Designing a nanobody against the J domain of DjlA

The target is the J domain of the co-chaperone protein DjlA from Aliivibrio fischeri: DAYNLLGISEDADPKTIKRAHRKLMNEHHPDKLVAKGLPPEMMNMAKEKAQEIQAAYDLIKKEKGIK

The starting nanobody, numbered sequentially along its chain, is: DVQLVESGGGLVQAGGSLRLSCAASGFTFSYDAMYWGRQAPGKGREWVSGISLKGNRTAYASSVKGRFTISRDNAKNTLYLQMNNLKPEDTALYYCVKIADAGEYSNPNYENGFYWGQGTQVTVSS

The two are predicted to dock like this:
Amino acid sequence: DAYNLLGISEDADPKTIKRAHRKLMNEHHPDKLVAKGLPPEMMNMAKEKAQEIQAAYDLIKKEKGIK
Amino acid sequence: DVQLVESGGGLVQAGGSLRLSCAASGFTFSYDAMYWGRQAPGKGREWVSGISLKGNRTAYASSVKGRFTISRDNAKNTLYLQMNNLKPEDTALYYCVKIADAGEYSNPNYENGFYWGQGTQVTVSS
């Protein structure tokens, strides 16, 4: 589920949720991965994960009323 | 703890085939893209292949395209690499690789944002 994908508890406070999202997006962002040596032809695989991270965050924000 | 355990390596003559497996645990396998990398003796690590989290997109280094096929079985938490028409230049230690997630940076297999498995040796004789 969305909380498991972000690696946080369902009881996490908004600060913890935002921090998890920011950290995961930084780790999975295509531009960061290229800088760390992932070949461009392999970036499409990483883009799918980044999209899932963002979708999970958006769902949790709506569910918890976070702006 | 994240674990990536490769198997299926061995000694094979040129033109032969091997199938590598990677057993994954300690994370939700189906949420991660997976990759194979390799390191030939005396050389740096190179990327071999990648596969999307659903398995519907794949990519290959030009040196292996048409000969290697990456696949995954999310129900078994297992990543595969089918290697056909092997050449001596394919001799290397082969690694299962994932993007490192938050919370596991003290793992000795963490390197520059990627988590590399233990490796399985493939040796192709001429």

All structures and outcomes here are computed rather than measured, and real binding may differ.

1. Problem: What happens when the nanobody takes Y to R at position 35 in CDR1 and A to D at position 100 in CDR3? Solution: Predicted binding is greatly reduced, and the model cannot place the variant reliably. Y35 rests on the target's greasy L38 and M42, while A100 grazes its acidic E27. Either new charge could be unwelcome, so the start remains the running best.

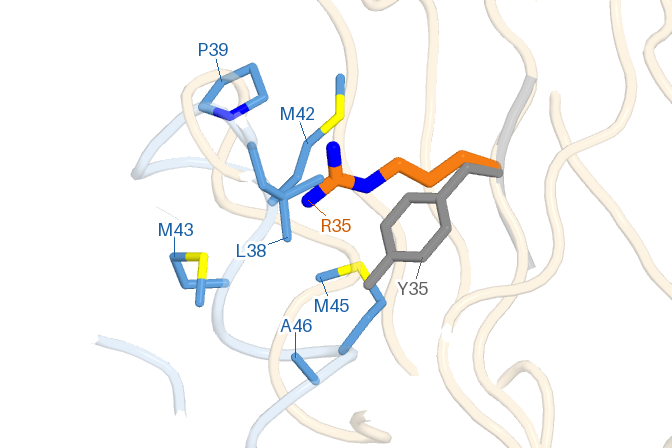
Y to R at position 35, laid onto the earlier pose near target L38, M42 and M45, with the old side chain gray, the new orange and target residues blue. These views use one predicted model apiece and draw its polar contacts as dashes; the discussion ignores those that don't recur across predictions.

2. Problem: How does the design fare with L to Y at position 53 and K to Y at position 54, both in CDR2, plus D to N at position 101 in CDR3? Solution: It scores below the running best, with an uncertain pose. Beforehand, L53 and K54 lie by target E48, and D101 hydrogen-bonds to target H28 close to the like-charged E27. Two added rings may crowd the interface, but no mutation is isolated.

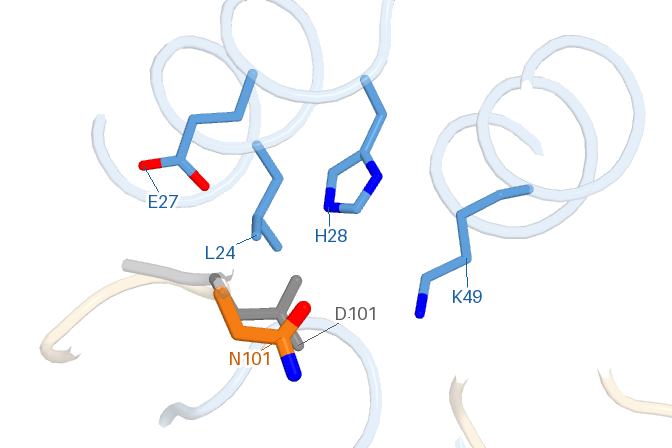
D to N at position 101, near target E27 and H28.

3. Problem: What does I to G at position 99 in CDR3 do? Solution: The variant is predicted to bind more weakly, and its placement is unreliable. I99 nestles against target H28 and L33. Glycine has no side chain, so it probably leaves a gap and may loosen the loop.

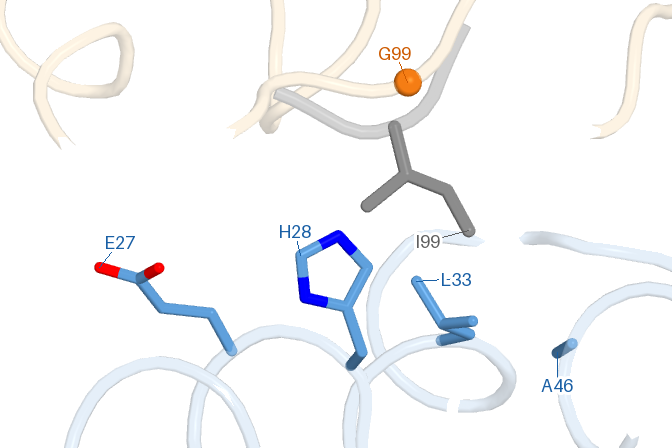
I to G at position 99, near target H28 and L33.

4. Problem: What follows from F to W at position 114 in CDR3? Solution: Predicted binding is essentially unchanged, so F114 stays. Both rings cover target L33, K36 and L38. Tryptophan adds a hydrogen bond to the K36 backbone, but the binder's N112 stops leaning on K36, perhaps cancelling the gain.

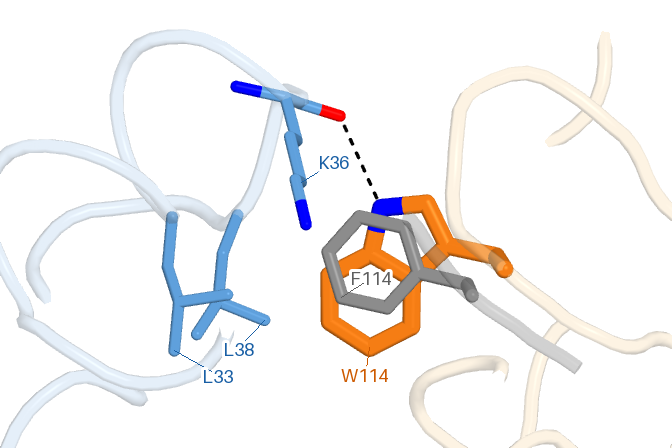
F to W at position 114, near target L33, K36 and L38.

5. Problem: How do Y to W at position 31 in CDR1 and A to G at position 100 play out? Solution: Predicted binding is improved, giving a new running best. W31 gives up tyrosine's hydrogen bond to the backbone of target D1 but covers N4 as well as L5. G100 only skims target E27, as alanine does. The broader ring may help, though the pair shares the credit.

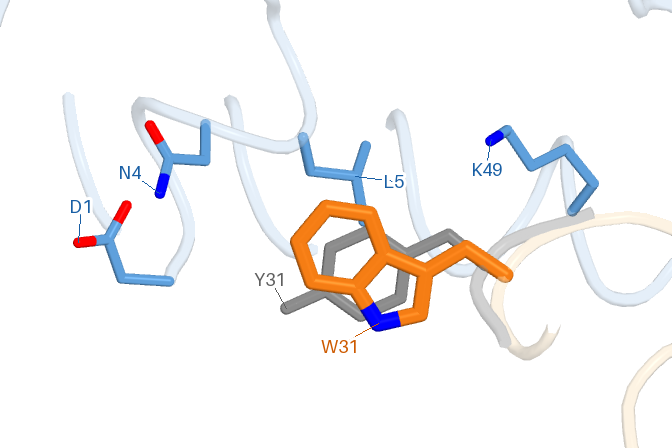
Y to W at position 31, near target D1, N4, L5 and K49.

6. Problem: What about D to S at position 101? Solution: This is a better predicted binder and becomes the running best. D101 holds a negative charge near target E27, whereas S101 makes no lasting contact. Relief of repulsion is the likely benefit, and the binder's K54 also settles against target E48.

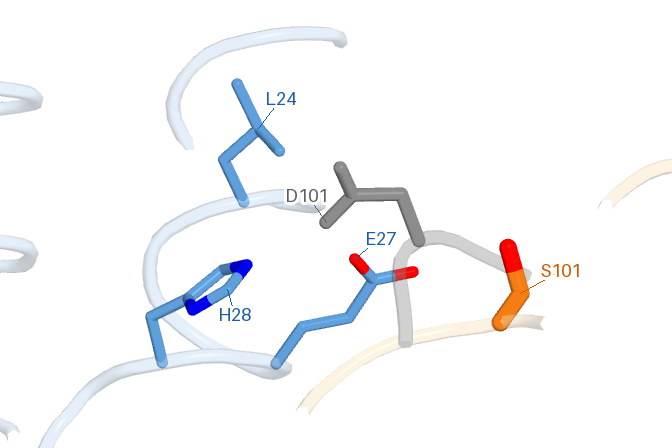
D to S at position 101, near target E27 and H28.

7. Problem: Does I to L at position 51 in CDR2 matter? Solution: Predicted binding is weaker. Both isomers merely brush target M45, so direct contacts do not explain the result. The binder's K54 loses its contact with target E48, suggesting a shift in the loop.

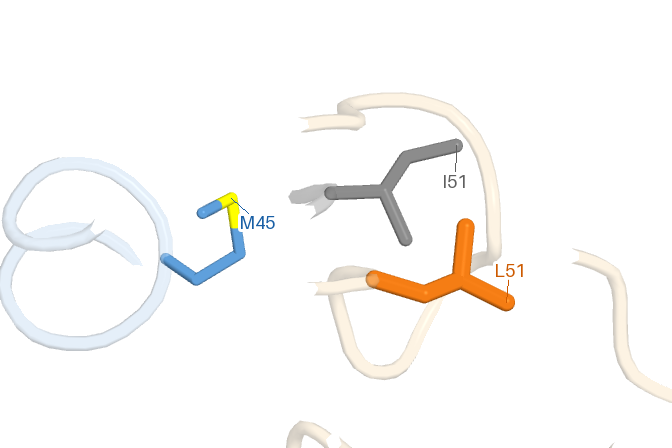
I to L at position 51, near target M45.

8. Problem: What comes of S to K at position 52 in CDR2? Solution: The variant scores far below the running best. Lysine keeps serine's contact with target M45 and adds a salt bridge to E48. However, binder K54 leaves E48, R57 leaves M45, and N112 loses its hydrogen bond to target K36. The long side chain seems to disrupt more than it adds, even with binder Y105 gaining contacts.

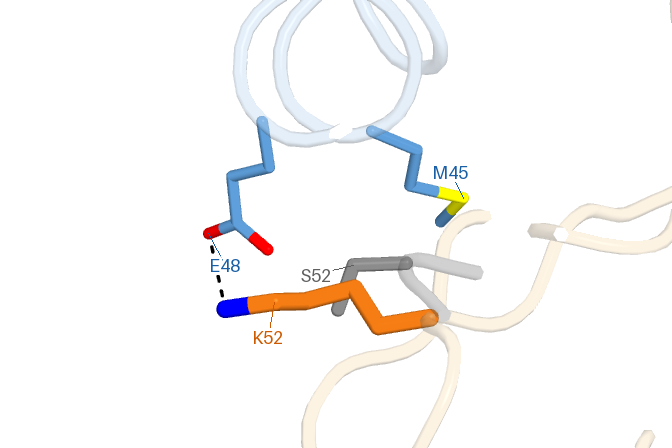
S to K at position 52, near target M45 and E48.

9. Problem: What results from Y to F at position 35, R to S at position 57 in CDR2 and A to E at position 102 in CDR3? Solution: The design is predicted to bind more tightly, and all three carry forward. F35 keeps the contacts with target L38, M42 and M45 without a polar hydroxyl, while S57 touches M45 less than arginine does. Previously detached, position 102 now reaches the oppositely charged target K23, and its backbone hydrogen-bonds to E27, as does binder Y105. Binder D32 loses its salt bridge to target K49, and individual contributions remain unknown.

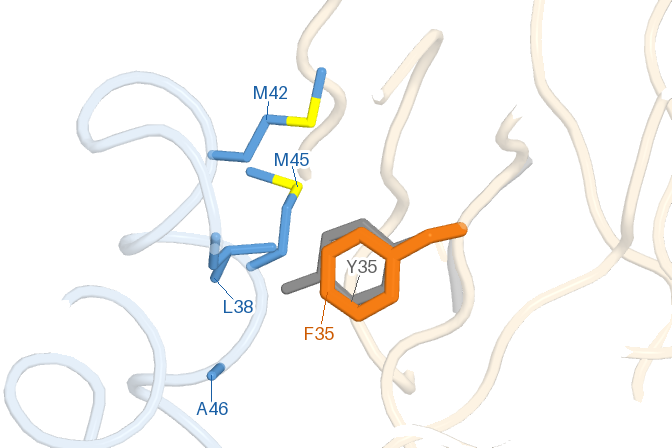
Y to F at position 35, near target L38, M42 and M45.

10. Problem: What is the effect of G to V at position 50 in CDR2 with G to E at position 113 in CDR3? Solution: Predicted binding is much weaker, and no dependable pose emerges. G50 sits just off target M42 and M45, and G113 just off K36. Either site may lack room for a side chain or need glycine's flexible backbone.

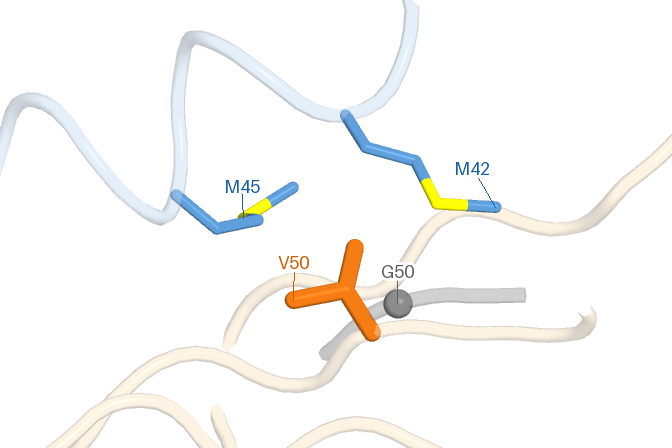
G to V at position 50, near target M42 and M45.

11. Problem: How does F to E at position 114 turn out? Solution: It yields a far poorer predicted binder. Glutamate still touches target K36 but abandons L33 and L38, and the pose shifts, rearranging contacts around E48 and K49. A charge complementary to the lysine apparently cannot replace a ring covering the leucines.

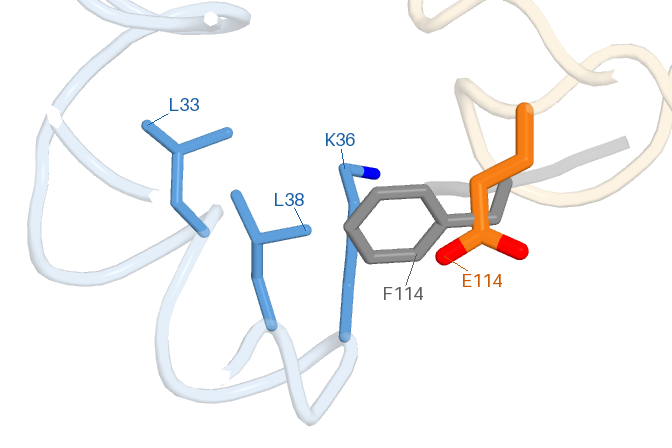
F to E at position 114, near target L33, K36 and L38.

12. Problem: Where do A to L at position 33 in CDR1 and N to F at position 112 in CDR3 lead? Solution: Predicted binding is sharply reduced. L33 in the binder reaches beyond target M45 to K49, while F112 forfeits asparagine's hydrogen bond to the target K36 backbone. Binder F35, W47 and L53 each lose a contact, so the added bulk may wedge the surfaces apart.

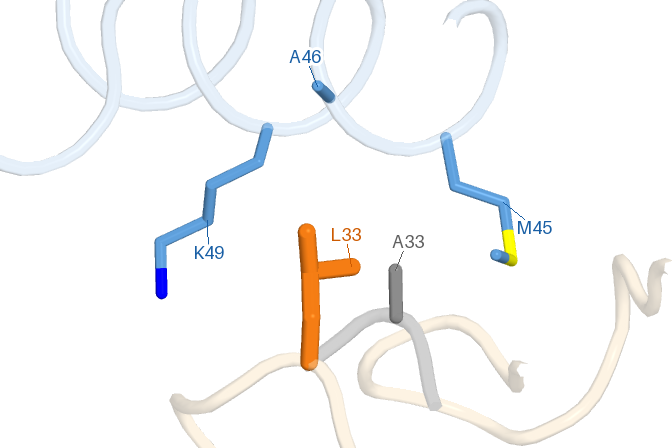
A to L at position 33, near target M45, A46 and K49.

13. Problem: What happens with W to F at position 31, A to G at position 33 and F to L at position 114? Solution: The variant is predicted to bind much more weakly. F31 touches target L5 instead of N4, G33 hardly reaches M45, and L114 keeps K36 but loses both leucines. Every side chain shrinks, so thinner packing is plausible, though blame cannot be divided.

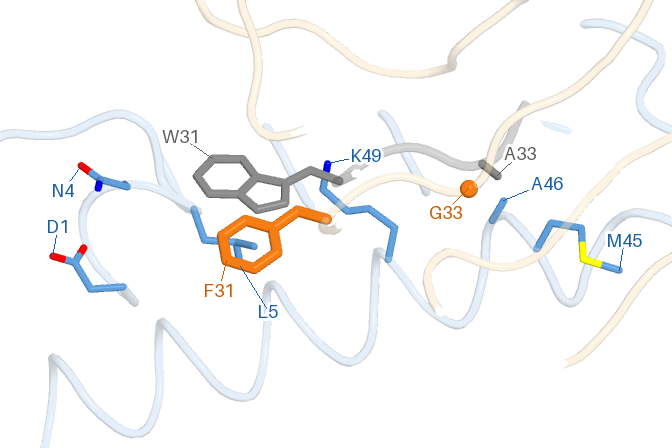
W to F at position 31 and A to G at position 33, near target N4, L5, M45 and K49.

14. Problem: How about D to E at position 32 in CDR1, Y to T at position 105 in CDR3 and F to P at position 114? Solution: This combination scores far below the running best. E32 gains a salt bridge to target K49, but T105 drops the hydrogen bond to E27, and P114 retains only K36. Uncovering target L33 and L38 echoes round 11 and may contribute here.

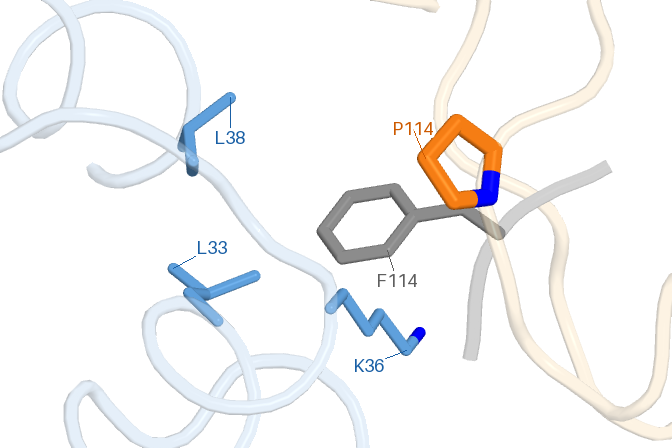
F to P at position 114, near target L33, K36 and L38.

15. Problem: What do G to S at position 50, L to H at position 53 and F to W at position 114 bring? Solution: Predicted binding is greatly reduced, leaving the pose in doubt. Tryptophan alone is tolerated in round 4, so suspicion falls on filling the space beside target M42 and M45, or on replacing the leucine lying along E48 and K49.

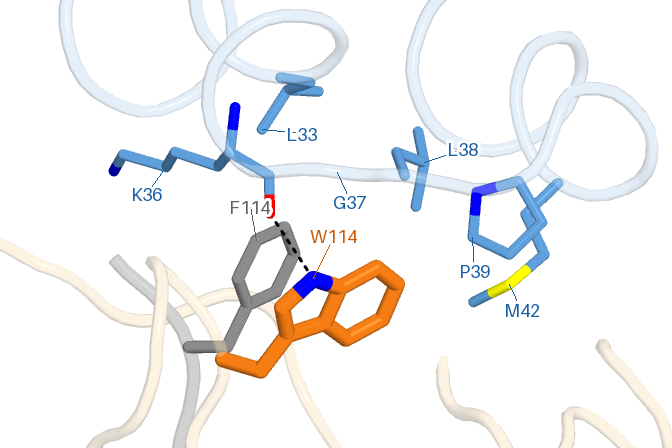
F to W at position 114, near target L33, K36 and L38.

16. Problem: What does E to V at position 111 in CDR3 change? Solution: The variant scores about level with the running best and is not kept. Neither side chain holds any contact with the target, which probably explains the indifference.

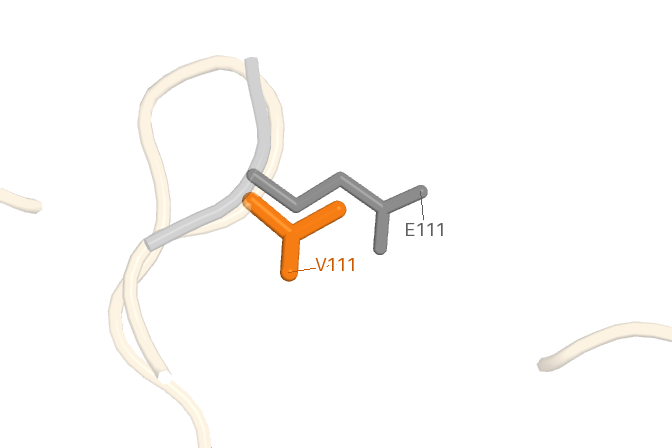
E to V at position 111, with no target residue close enough to draw.

17. Problem: How does D to Y at position 32 fare? Solution: Predicted binding is stronger, making this the running best. Aspartate only skirts target H28 and K49, whereas tyrosine lies against H28. That ring contact seems to outweigh the loss of a backbone hydrogen bond from binder W31 to K49.

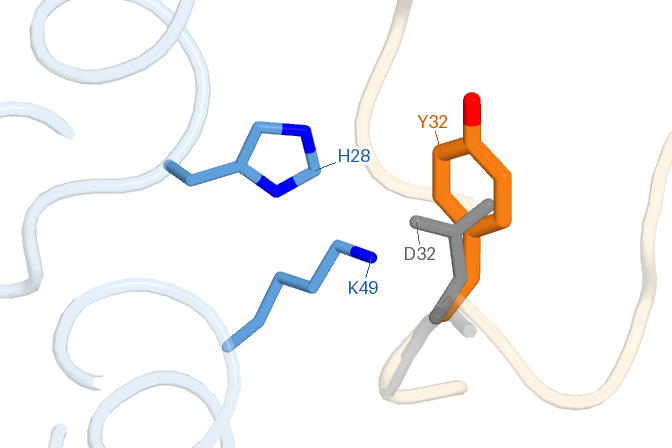
D to Y at position 32, near target H28 and K49.

18. Problem: What follows from W to L at position 31? Solution: The result is a poorer predicted binder. Leucine restores the backbone hydrogen bond to target K49 but loses tryptophan's contacts with N4 and L5, suggesting that broad coverage matters more here.

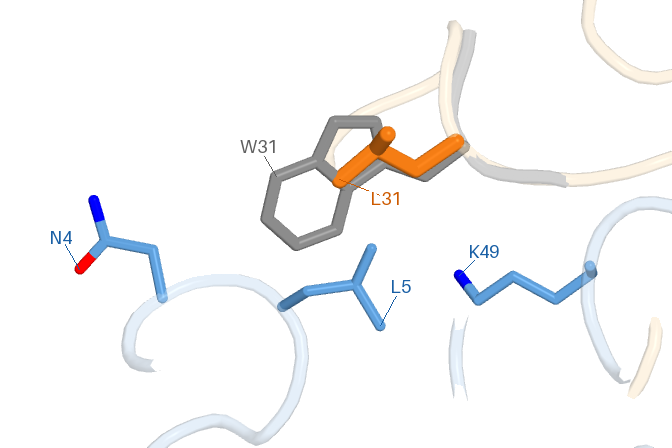
W to L at position 31, near target N4, L5 and K49.

19. Problem: What comes of S to I at position 101? Solution: Predicted binding is far weaker. Isoleucine presses against target E27, which serine only grazes, and binder Y105 loses its hydrogen bond to that glutamate. A bulky, greasy group probably crowds a charge that needs polar partners.

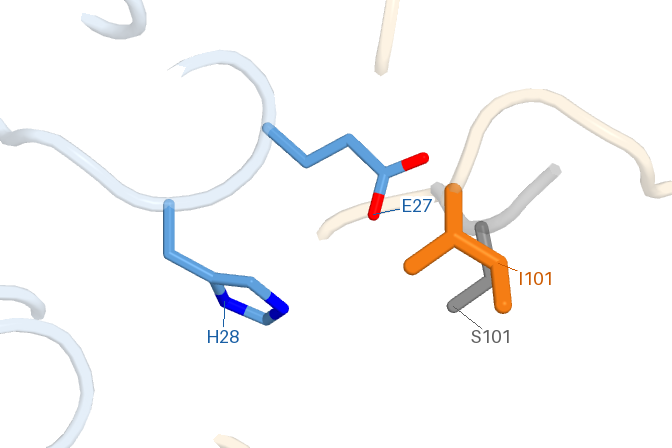
S to I at position 101, near target E27 and H28.

The overall best is the round 17 design, which carries the mutations of rounds 5, 6, 9 and 17. It scores far above the start and has a confidently predicted interface: DVQLVESGGGLVQAGGSLRLSCAASGFTFSWYAMFWGRQAPGKGREWVSGISLKGNSTAYASSVKGRFTISRDNAKNTLYLQMNNLKPEDTALYYCVKIGSEGEYSNPNYENGFYWGQGTQVTVSS

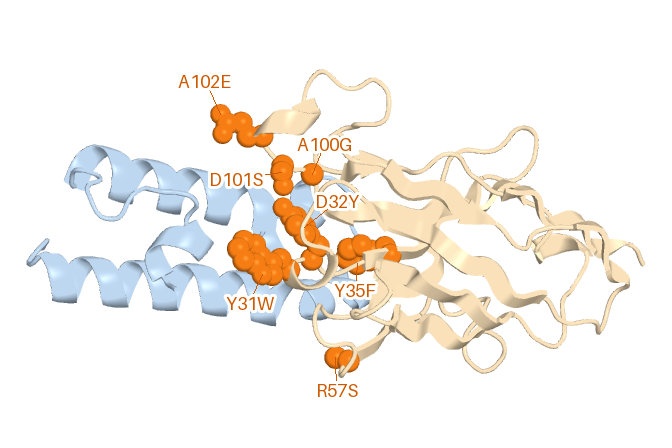
The final complex, with the target pale blue, the binder pale orange and side chains that differ from the start as orange spheres.

The predictions favor hydrophobic coverage of the target's L33, L38, M42 and M45, supplied by binder F35, framework W47, I99 and an aromatic ring at 114. They also favor binder W31 over target N4 and L5, and Y32 against H28. Polar contacts complete the modelled interface: binder K54 pairs with target E48, E102 with K23, Y105 with E27, and N112 with the K36 backbone.

Small residues appear to suit binder positions 33, 50, 52 and 101, though the evidence for 33 and 50 comes only from combined mutations. The predictions argue against negative charge or bulk at 101, against removing the side chain at 99, and against trading established packing for a new salt bridge or hydrogen bond.